Side-chain replacements in a nanobody against a DUF6883 protein

The target was a DUF6883 domain-containing protein from Chloroflexota.

Target sequence: MRIIGEVVIPPDKLSRYLLVWRPKSDKSQFLAQAGFTTQNTTDLDRALRRLVIENDAIPDRRDEYGQFVQIEGLLTGPSATLHVVIVWIRPANDARFRFVTLKPAR

Starting nanobody, numbered sequentially along the chain: QVQLQESGGGLVQAGGSLRLSCTVSGRILSDYITGWFRQAAGKGREFVAAMIWFDGETYHTDSVKGRFTISKDSAKNTMYLQMNSLKPEDTAVYYCAHGDLDSWAFGRYDDFNWGQGTQVTVSS

Backbone model:
């Protein structure tokens, strides 16, 4: 299905989670390969929103938290393009999909 | 190792209130979710409510909507469940659970840390 309408991408997930190095499940070194850093978080926000517009969302599990979906596609950064899987949730009490996390596609 | 300490359970009359606390020992990364599950005698464990630490986004099961409120105190590494308008069917052992966003996003609940539980009993 295609996600229609505005999605929620919490800014702190970009600036304090995805783009900050961590000892486990680090996303920042992968994202840095395409030129995403804490200095250009708006570029990452824009690239994530473009990916939502351009690709179908595949329903994943539904549980008590809400409906999970995955979007596989190309995330284009300032210096390269990454192949990613992005996880979104539509909570039971909200019509909007919220960004959860991402991982490299294989 | 993360350890969880639940408190606040007890006996209360129907219509009453209790507040449960779950204190997480050790380092909490902002990319974690903490929540409450409950298990009544002879039944399976069911989800009650949860919150993501860094942005405060919350999730509730429908049966507690409007009666239970989840909140946090980041300075104390503590998650609270305020339970109002309690009913006898809310009687259960309440467990705190804590896990990272990747485990949550991909349904790996076996990787969560779980507390030992606190008993809530609601008399009619």
């Amino acid at each position: 299905m295609r996600i229609i309408g505005e999605v929620v991408i919490p800014p702190d997930k970009l600036s304090r989670y995805l783009l900050v190095w961590r000892p486990k499940s680090d996303k920042s070194q992968f994202l840095a390969q395409a030129g995403f850093t804490t200095q250009n978080t708006t570029d990452l926000d824009r690239a994530l929103r473009r990916l939502v517009i351009e690709n179908d969302a595949i329903p994943d599990r539904r549980d008590e938290y809400g409906q999970f979906v995955q979007i596989e596609g190309l995330l284009t950064g300032p210096s390269a393009t990454l192949h990613v899987v992005i996880v979104w949730i539509r909570p039971a009490n909200d019509a909007r999909f919220r960004f959860v996390t991402l991982k490299p596609a294989r | 190792q993360v350890q969880l300490q639940e408190s606040g359970g007890g006996l209360v009359q129907a219509g009453g209130s209790l507040r449960l606390s779950c204190t997480v020992s050790g380092r909490i990364l902002s990319d974690y979710i903490t929540g409450w599950f409950r298990q009544a005698a002879g039944k399976g464990r069911e989800f009650v409510a949860a919150m993501i630490w860094f942005d405060g986004e919350t999730y509730h099961t429908d049966s507690v909507k409007g009666r239970f409120t989840i909140s946090k105190d980041s300075a104390k590494n503590t998650m609270y469940l305020q339970m109002n308008s309690l009913k006898p069917e809310d009687t259960a052992v309440y467990y705190c659970a804590h896990g990272d966003l990747d485990s949550w996003a991909f349904g790996r609940y076996d990787d969560f840390n779980w507390g030992q539980g606190t008993q809530v009993t609601v008399s009619s």

All structures and binding effects described here were predicted, and none was measured.

The first mutant carried G107E and Y109R in CDR3. G107 had only grazed target R61, while Y109 had hydrogen-bonded to target R61 and D63 and rested against Y65. The predicted effect was strongly positive, and this became the current lead. Neither new residue held a steady contact, so the contacts did not readily explain the gain, although binder D31 picked up a salt bridge to target K13.

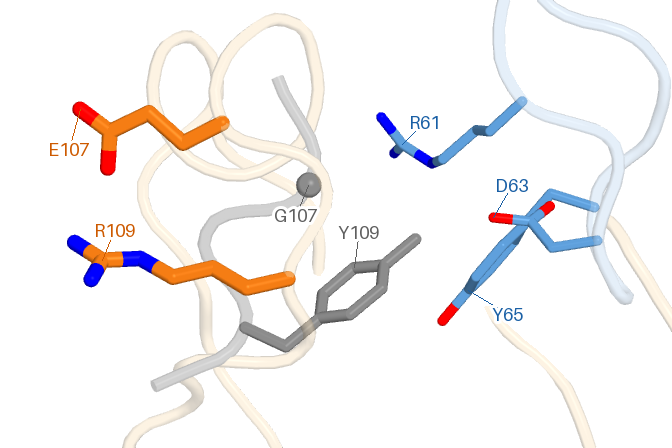
G107E and Y109R beside target R61, D63 and Y65, with old side chains gray, new ones orange and target residues blue. The close-ups each come from a single predicted structure, whose polar contacts are dashed; the discussion ignores those that don't recur across predictions.

Y59D replaced a CDR2 tyrosine that lay against target Y65, I89 and P91. It was predicted to impair binding severely. The mutant could not be placed reliably on the target, but a short, charged side chain probably suited that largely nonpolar patch badly.

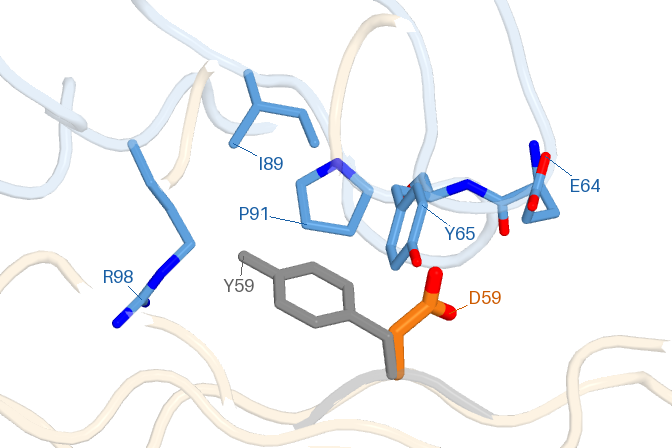
Y59D laid onto the earlier design's pose, near target Y65, I89 and P91.

In CDR3, W104F changed a residue that touched target Y65, F68 and V100 and made a backbone hydrogen bond to R61. The result was a far poorer predicted binder. Phenylalanine kept those same contacts, which suggested that the larger tryptophan ring filled the site more completely.

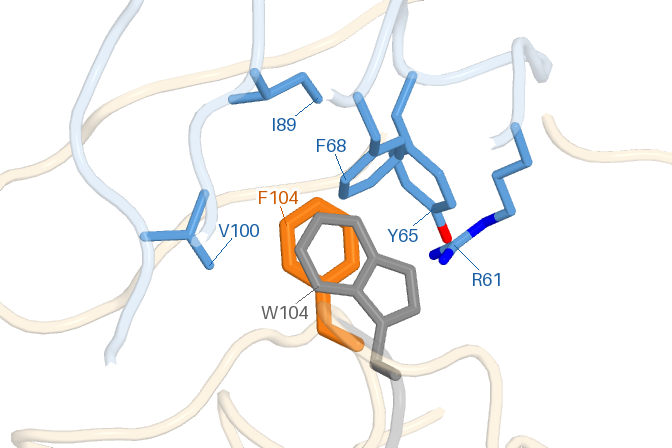
W104F among target R61, Y65, F68, I89 and V100.

D100E, D102E and F112L came together in CDR3. D102 had formed a salt bridge with target K27 and a hydrogen bond to T101, while D100 and F112 had brushed target S25 and Y65, respectively. The combination was predicted to destabilize the complex greatly, and no trustworthy pose emerged. Lengthening D102 may have spoiled its polar contacts despite preserving the charge, but its effect was not isolated.

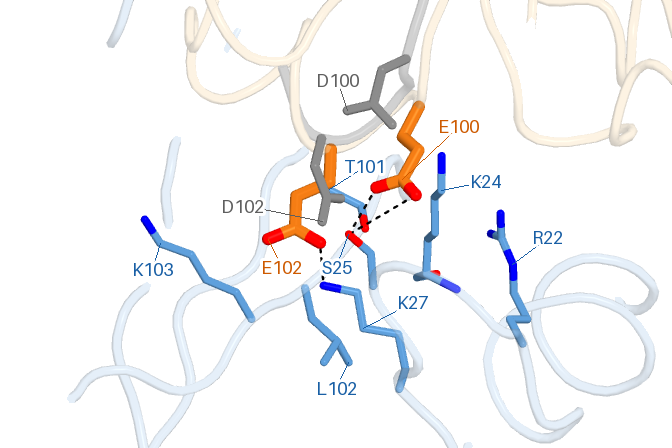
D100E and D102E near target S25, K27 and T101.

F54V shrank a CDR2 side chain that leaned on target R16. This mutant was expected to be a stronger binder and became the current lead. Valine touched target D12, K13, R16 and Y17, so the compact, branched residue apparently nestled against that helix better than the ring had. Binder D31 also switched its salt bridge from target K13 to R22.

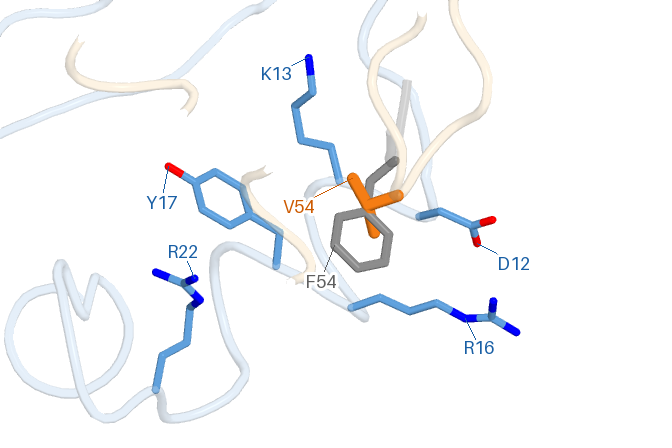
F54V beside target D12, K13, R16 and Y17.

The next mutant paired D31H in CDR1 with D110Q in CDR3. D31 had contacted target Y17 and formed the R22 salt bridge, whereas D110 scarcely reached target Y65. The predicted effect was neutral, and the current lead stayed. Histidine still lay against Y17 and R22, suggesting that the salt bridge was dispensable here.

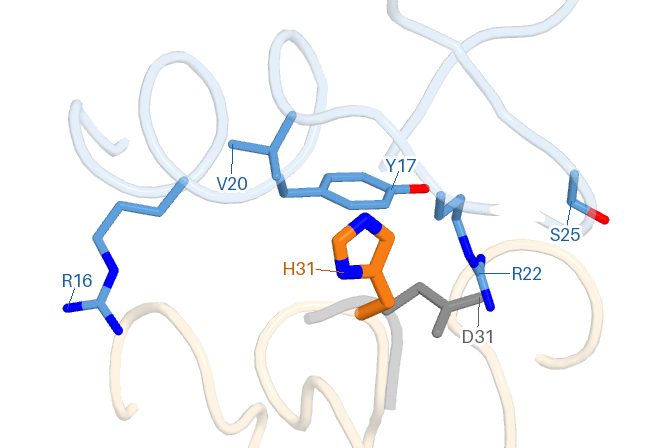
D31H near target Y17 and R22.

I52W in CDR2 was combined with F112M in CDR3. I52 had sat against target K13, and F112 had skimmed target Y65. A much weaker binder was expected. Tryptophan kept K13 and reached target V100, but binder D55 lost its contact with target P10 and its salt bridge to K13. The added bulk may have disturbed CDR2, though M112, which had no steady contact, could also have contributed.

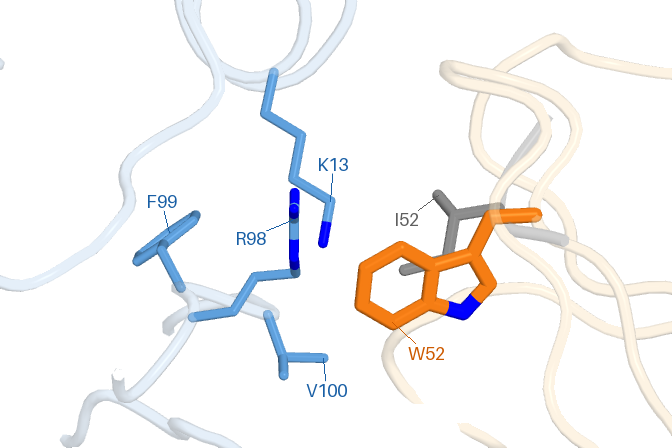
I52W beside target K13, R98 and V100.

I52V and the CDR3 replacement L101E altered residues touching target K13 and Y17, respectively. Together they were predicted to impair binding greatly. V52 hardly reached K13, while E101 kept Y17 and formed a salt bridge with K13 as binder D55 lost its own. Looser packing or the cost of partly burying a charge could have been responsible.

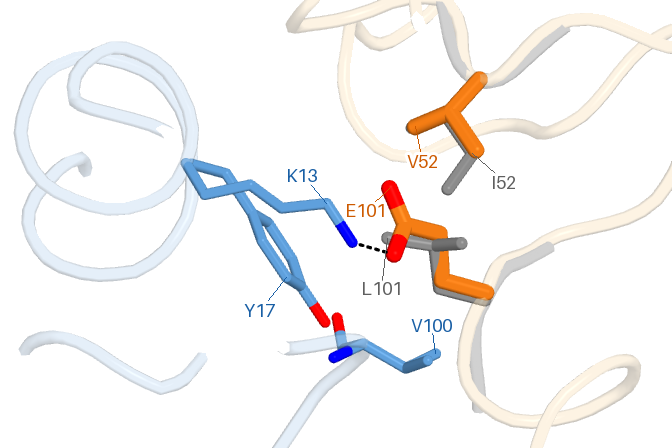
I52V and L101E near target K13, Y17 and V100.

S30N, G56S and E107G spanned all three CDRs. S30 had touched target Y17 and hydrogen-bonded to R22, G56 had no lasting contact, and E107 had grazed target R61. The set was predicted to improve binding and was carried forward as the current lead. N30 hydrogen-bonded to the backbone of target R16, and binder L101 gained contact with target K13, while S56 and the restored G107 made little or no contact. The new bond may have helped, but no single replacement could be credited.

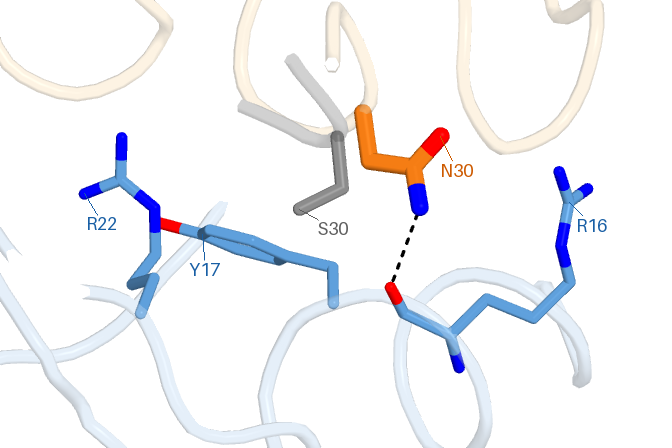
S30N beside target R16, Y17 and R22.

L101I changed the branching of the CDR3 leucine lying against target K13 and Y17. Predicted binding was essentially unchanged, so leucine stayed. Isoleucine kept Y17 and exchanged K13 for target T101, apparently an even trade.

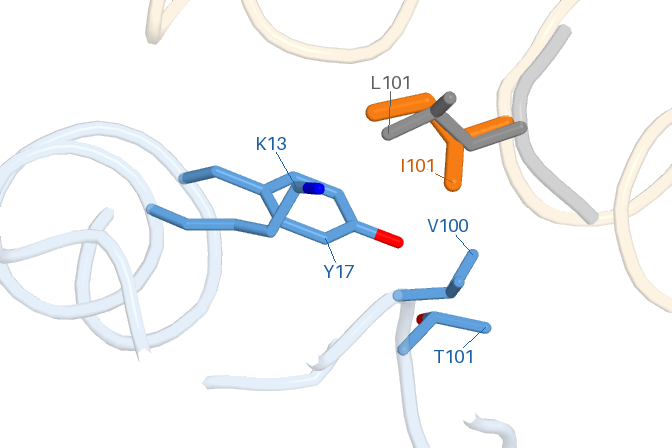
L101I among target K13, Y17, V100 and T101.

L101Y put an aromatic ring in the same spot beside target K13 and Y17. It was neither a better nor a poorer predicted binder and was not kept. Tyrosine hydrogen-bonded to K13 and the backbone of target V100, and touched Y17 and V100. Losses elsewhere may have offset this, including the hydrogen bonds from binder N30 to target R16 and binder T58 to target R98.

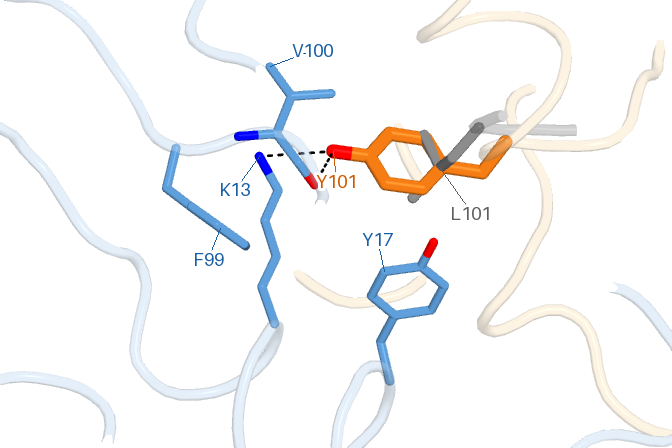
L101Y among target K13, Y17, F99 and V100.

W104S removed the CDR3 ring that now contacted target Y65, F68, I89 and V100. The predicted effect was strongly negative. Serine lost that packing and the backbone bond to target R61. Together with W104F, this pointed to a hydrophobic site that needed a large aromatic side chain.

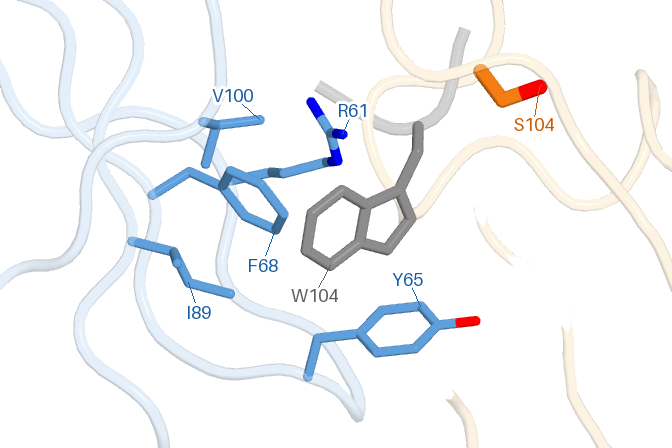
W104S among target R61, Y65, F68, I89 and V100.

D31Y in CDR1 was joined by E57D and Y59K in CDR2. D31 and E57 had formed salt bridges with target R22 and R98, respectively, and Y59 had covered target Y65, I89 and P91. This was a much poorer predicted binder. D57 and K59 made no steady contacts, while Y31 lay against target D12, K13 and Y17, and binder V54 lost most of its hold on that helix. Competition for the helix and the lost CDR2 contacts were both plausible causes.

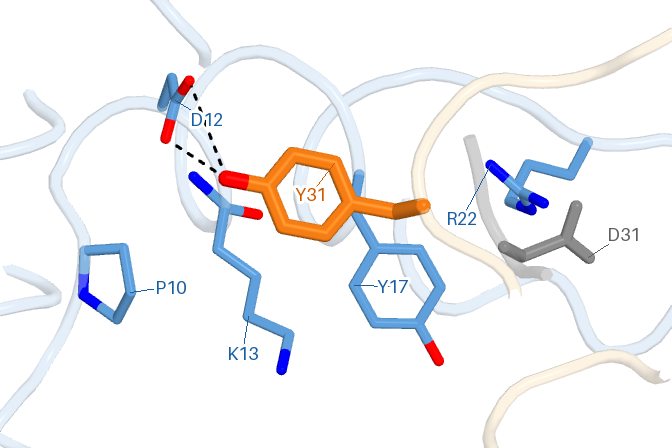
D31Y near target D12, K13, Y17 and R22.

Another mutant combined N30Y in CDR1 with D102F and R109V in CDR3. N30 had bonded to the target R16 backbone, and D102 had paired with target K27. R109 by now touched target Y65 and formed a salt bridge with D63, though close to the like-charged R61. These replacements were predicted to destabilize the complex. Y30 rested on target R16 and Y17, F102 met target K103, and V109 had no stable partner. The new packing probably failed to repay the lost polar interactions.

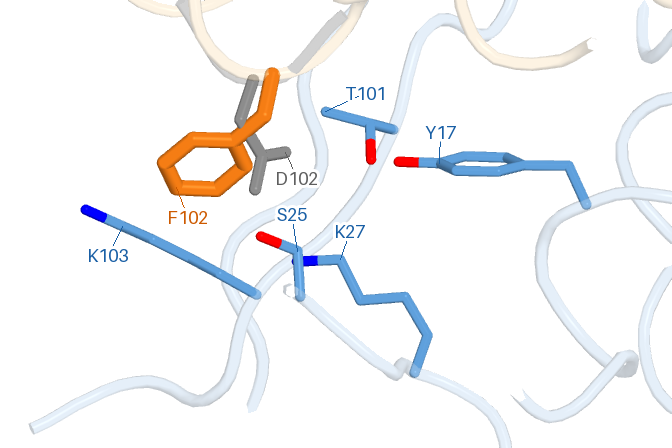
D102F near target K27, T101 and K103.

D55T in CDR2 came with F106P in CDR3. D55 had touched target P10 and paired with K13, and F106 had lain against target V87 and K103. The mutant was expected to be a weaker binder. Threonine touched P10 and K13 without the salt bridge, and proline traded the aromatic packing for a backbone hydrogen bond to target R61. Either loss could have mattered.

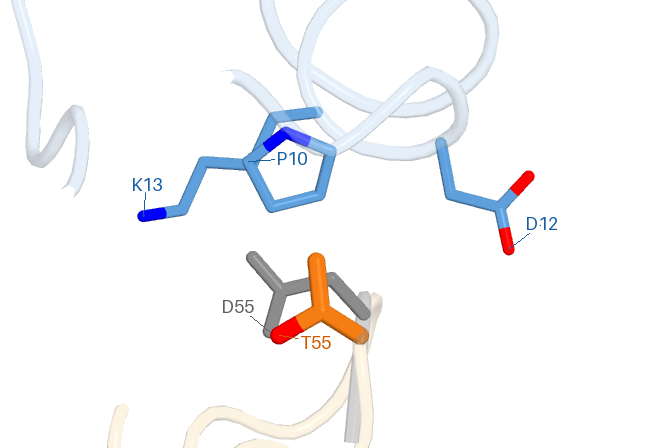
D55T beside target P10, D12 and K13.

A50W and E57A in CDR2 accompanied A105M in CDR3. A50 had just reached target Y65, E57 had contacted target P10 and R98, and A105 had touched target V87 while its backbone bonded to R61. The predicted effect was negative and large. W50 contacted target Y65 and I89, and M105 added target F68, V100 and T101, but A57 lost the R98 salt bridge. That loss, or crowding by the larger residues, may have outweighed the added packing.

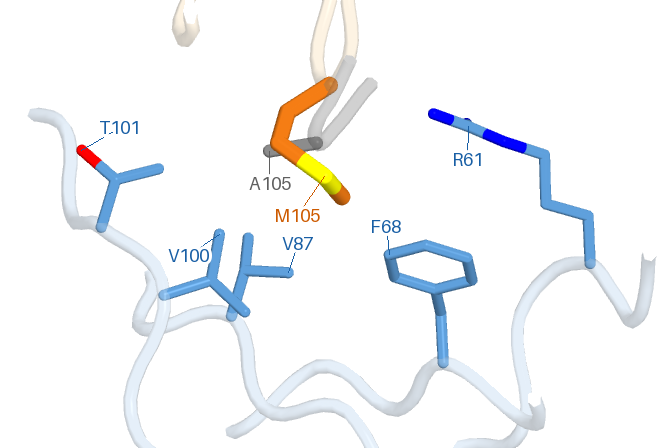
A105M among target R61, F68, V87, V100 and T101.

D31T in CDR1 was tried with V54E and Y59W in CDR2. D31 had contacted target Y17 and R22, V54 the target helix from D12 to Y17, and Y59 target Y65, I89 and P91. The combination was predicted to impair binding sharply. T31 kept only Y17, E54 left the helix for a salt bridge with R22, and W59 kept only P91. Poorer packing at both CDR2 sites was a likely reason, though the replacements were not tested separately.

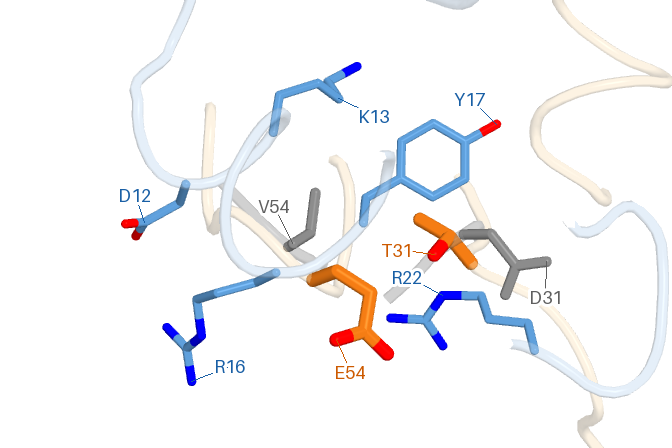
D31T and V54E near target D12, K13, R16, Y17 and R22.

The best design overall carried S30N, F54V, G56S and Y109R, and it was a far better predicted binder than the starting nanobody.

Final sequence: QVQLQESGGGLVQAGGSLRLSCTVSGRILNDYITGWFRQAAGKGREFVAAMIWVDSETYHTDSVKGRFTISKDSAKNTMYLQMNSLKPEDTAVYYCAHGDLDSWAFGRRDDFNWGQGTQVTVSS

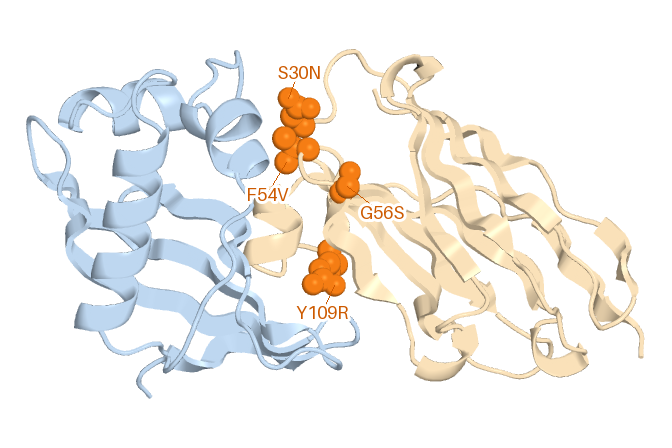
The whole final complex, with the target pale blue, the binder pale orange and side chains that differ from the start as orange spheres.

The predictions favored an interface built around two aromatic binder residues: W104 against target Y65, F68, I89 and V100, and Y59 against target Y65, I89 and P91. At binder position 54 they preferred compact valine to phenylalanine against the target helix. Position 101, beside target Y17, was more permissive, with leucine, isoleucine and tyrosine faring about equally.

Around this core, the favored design matched binder D55, E57 and D102 to target K13, R98 and K27, respectively, and binder R109 to target D63. It also placed N30 at the target R16 backbone and F106 against target V87 and K103. Support for these positions was less direct because they changed only in combinations. Overall, the predictions argued against shrinking W104 or putting a charge at binder position 59 and, more tentatively, against resizing I52, adding bulk at A50 and A105, introducing acids at positions 54 or 101, or trading those salt bridges for extra hydrophobic contact.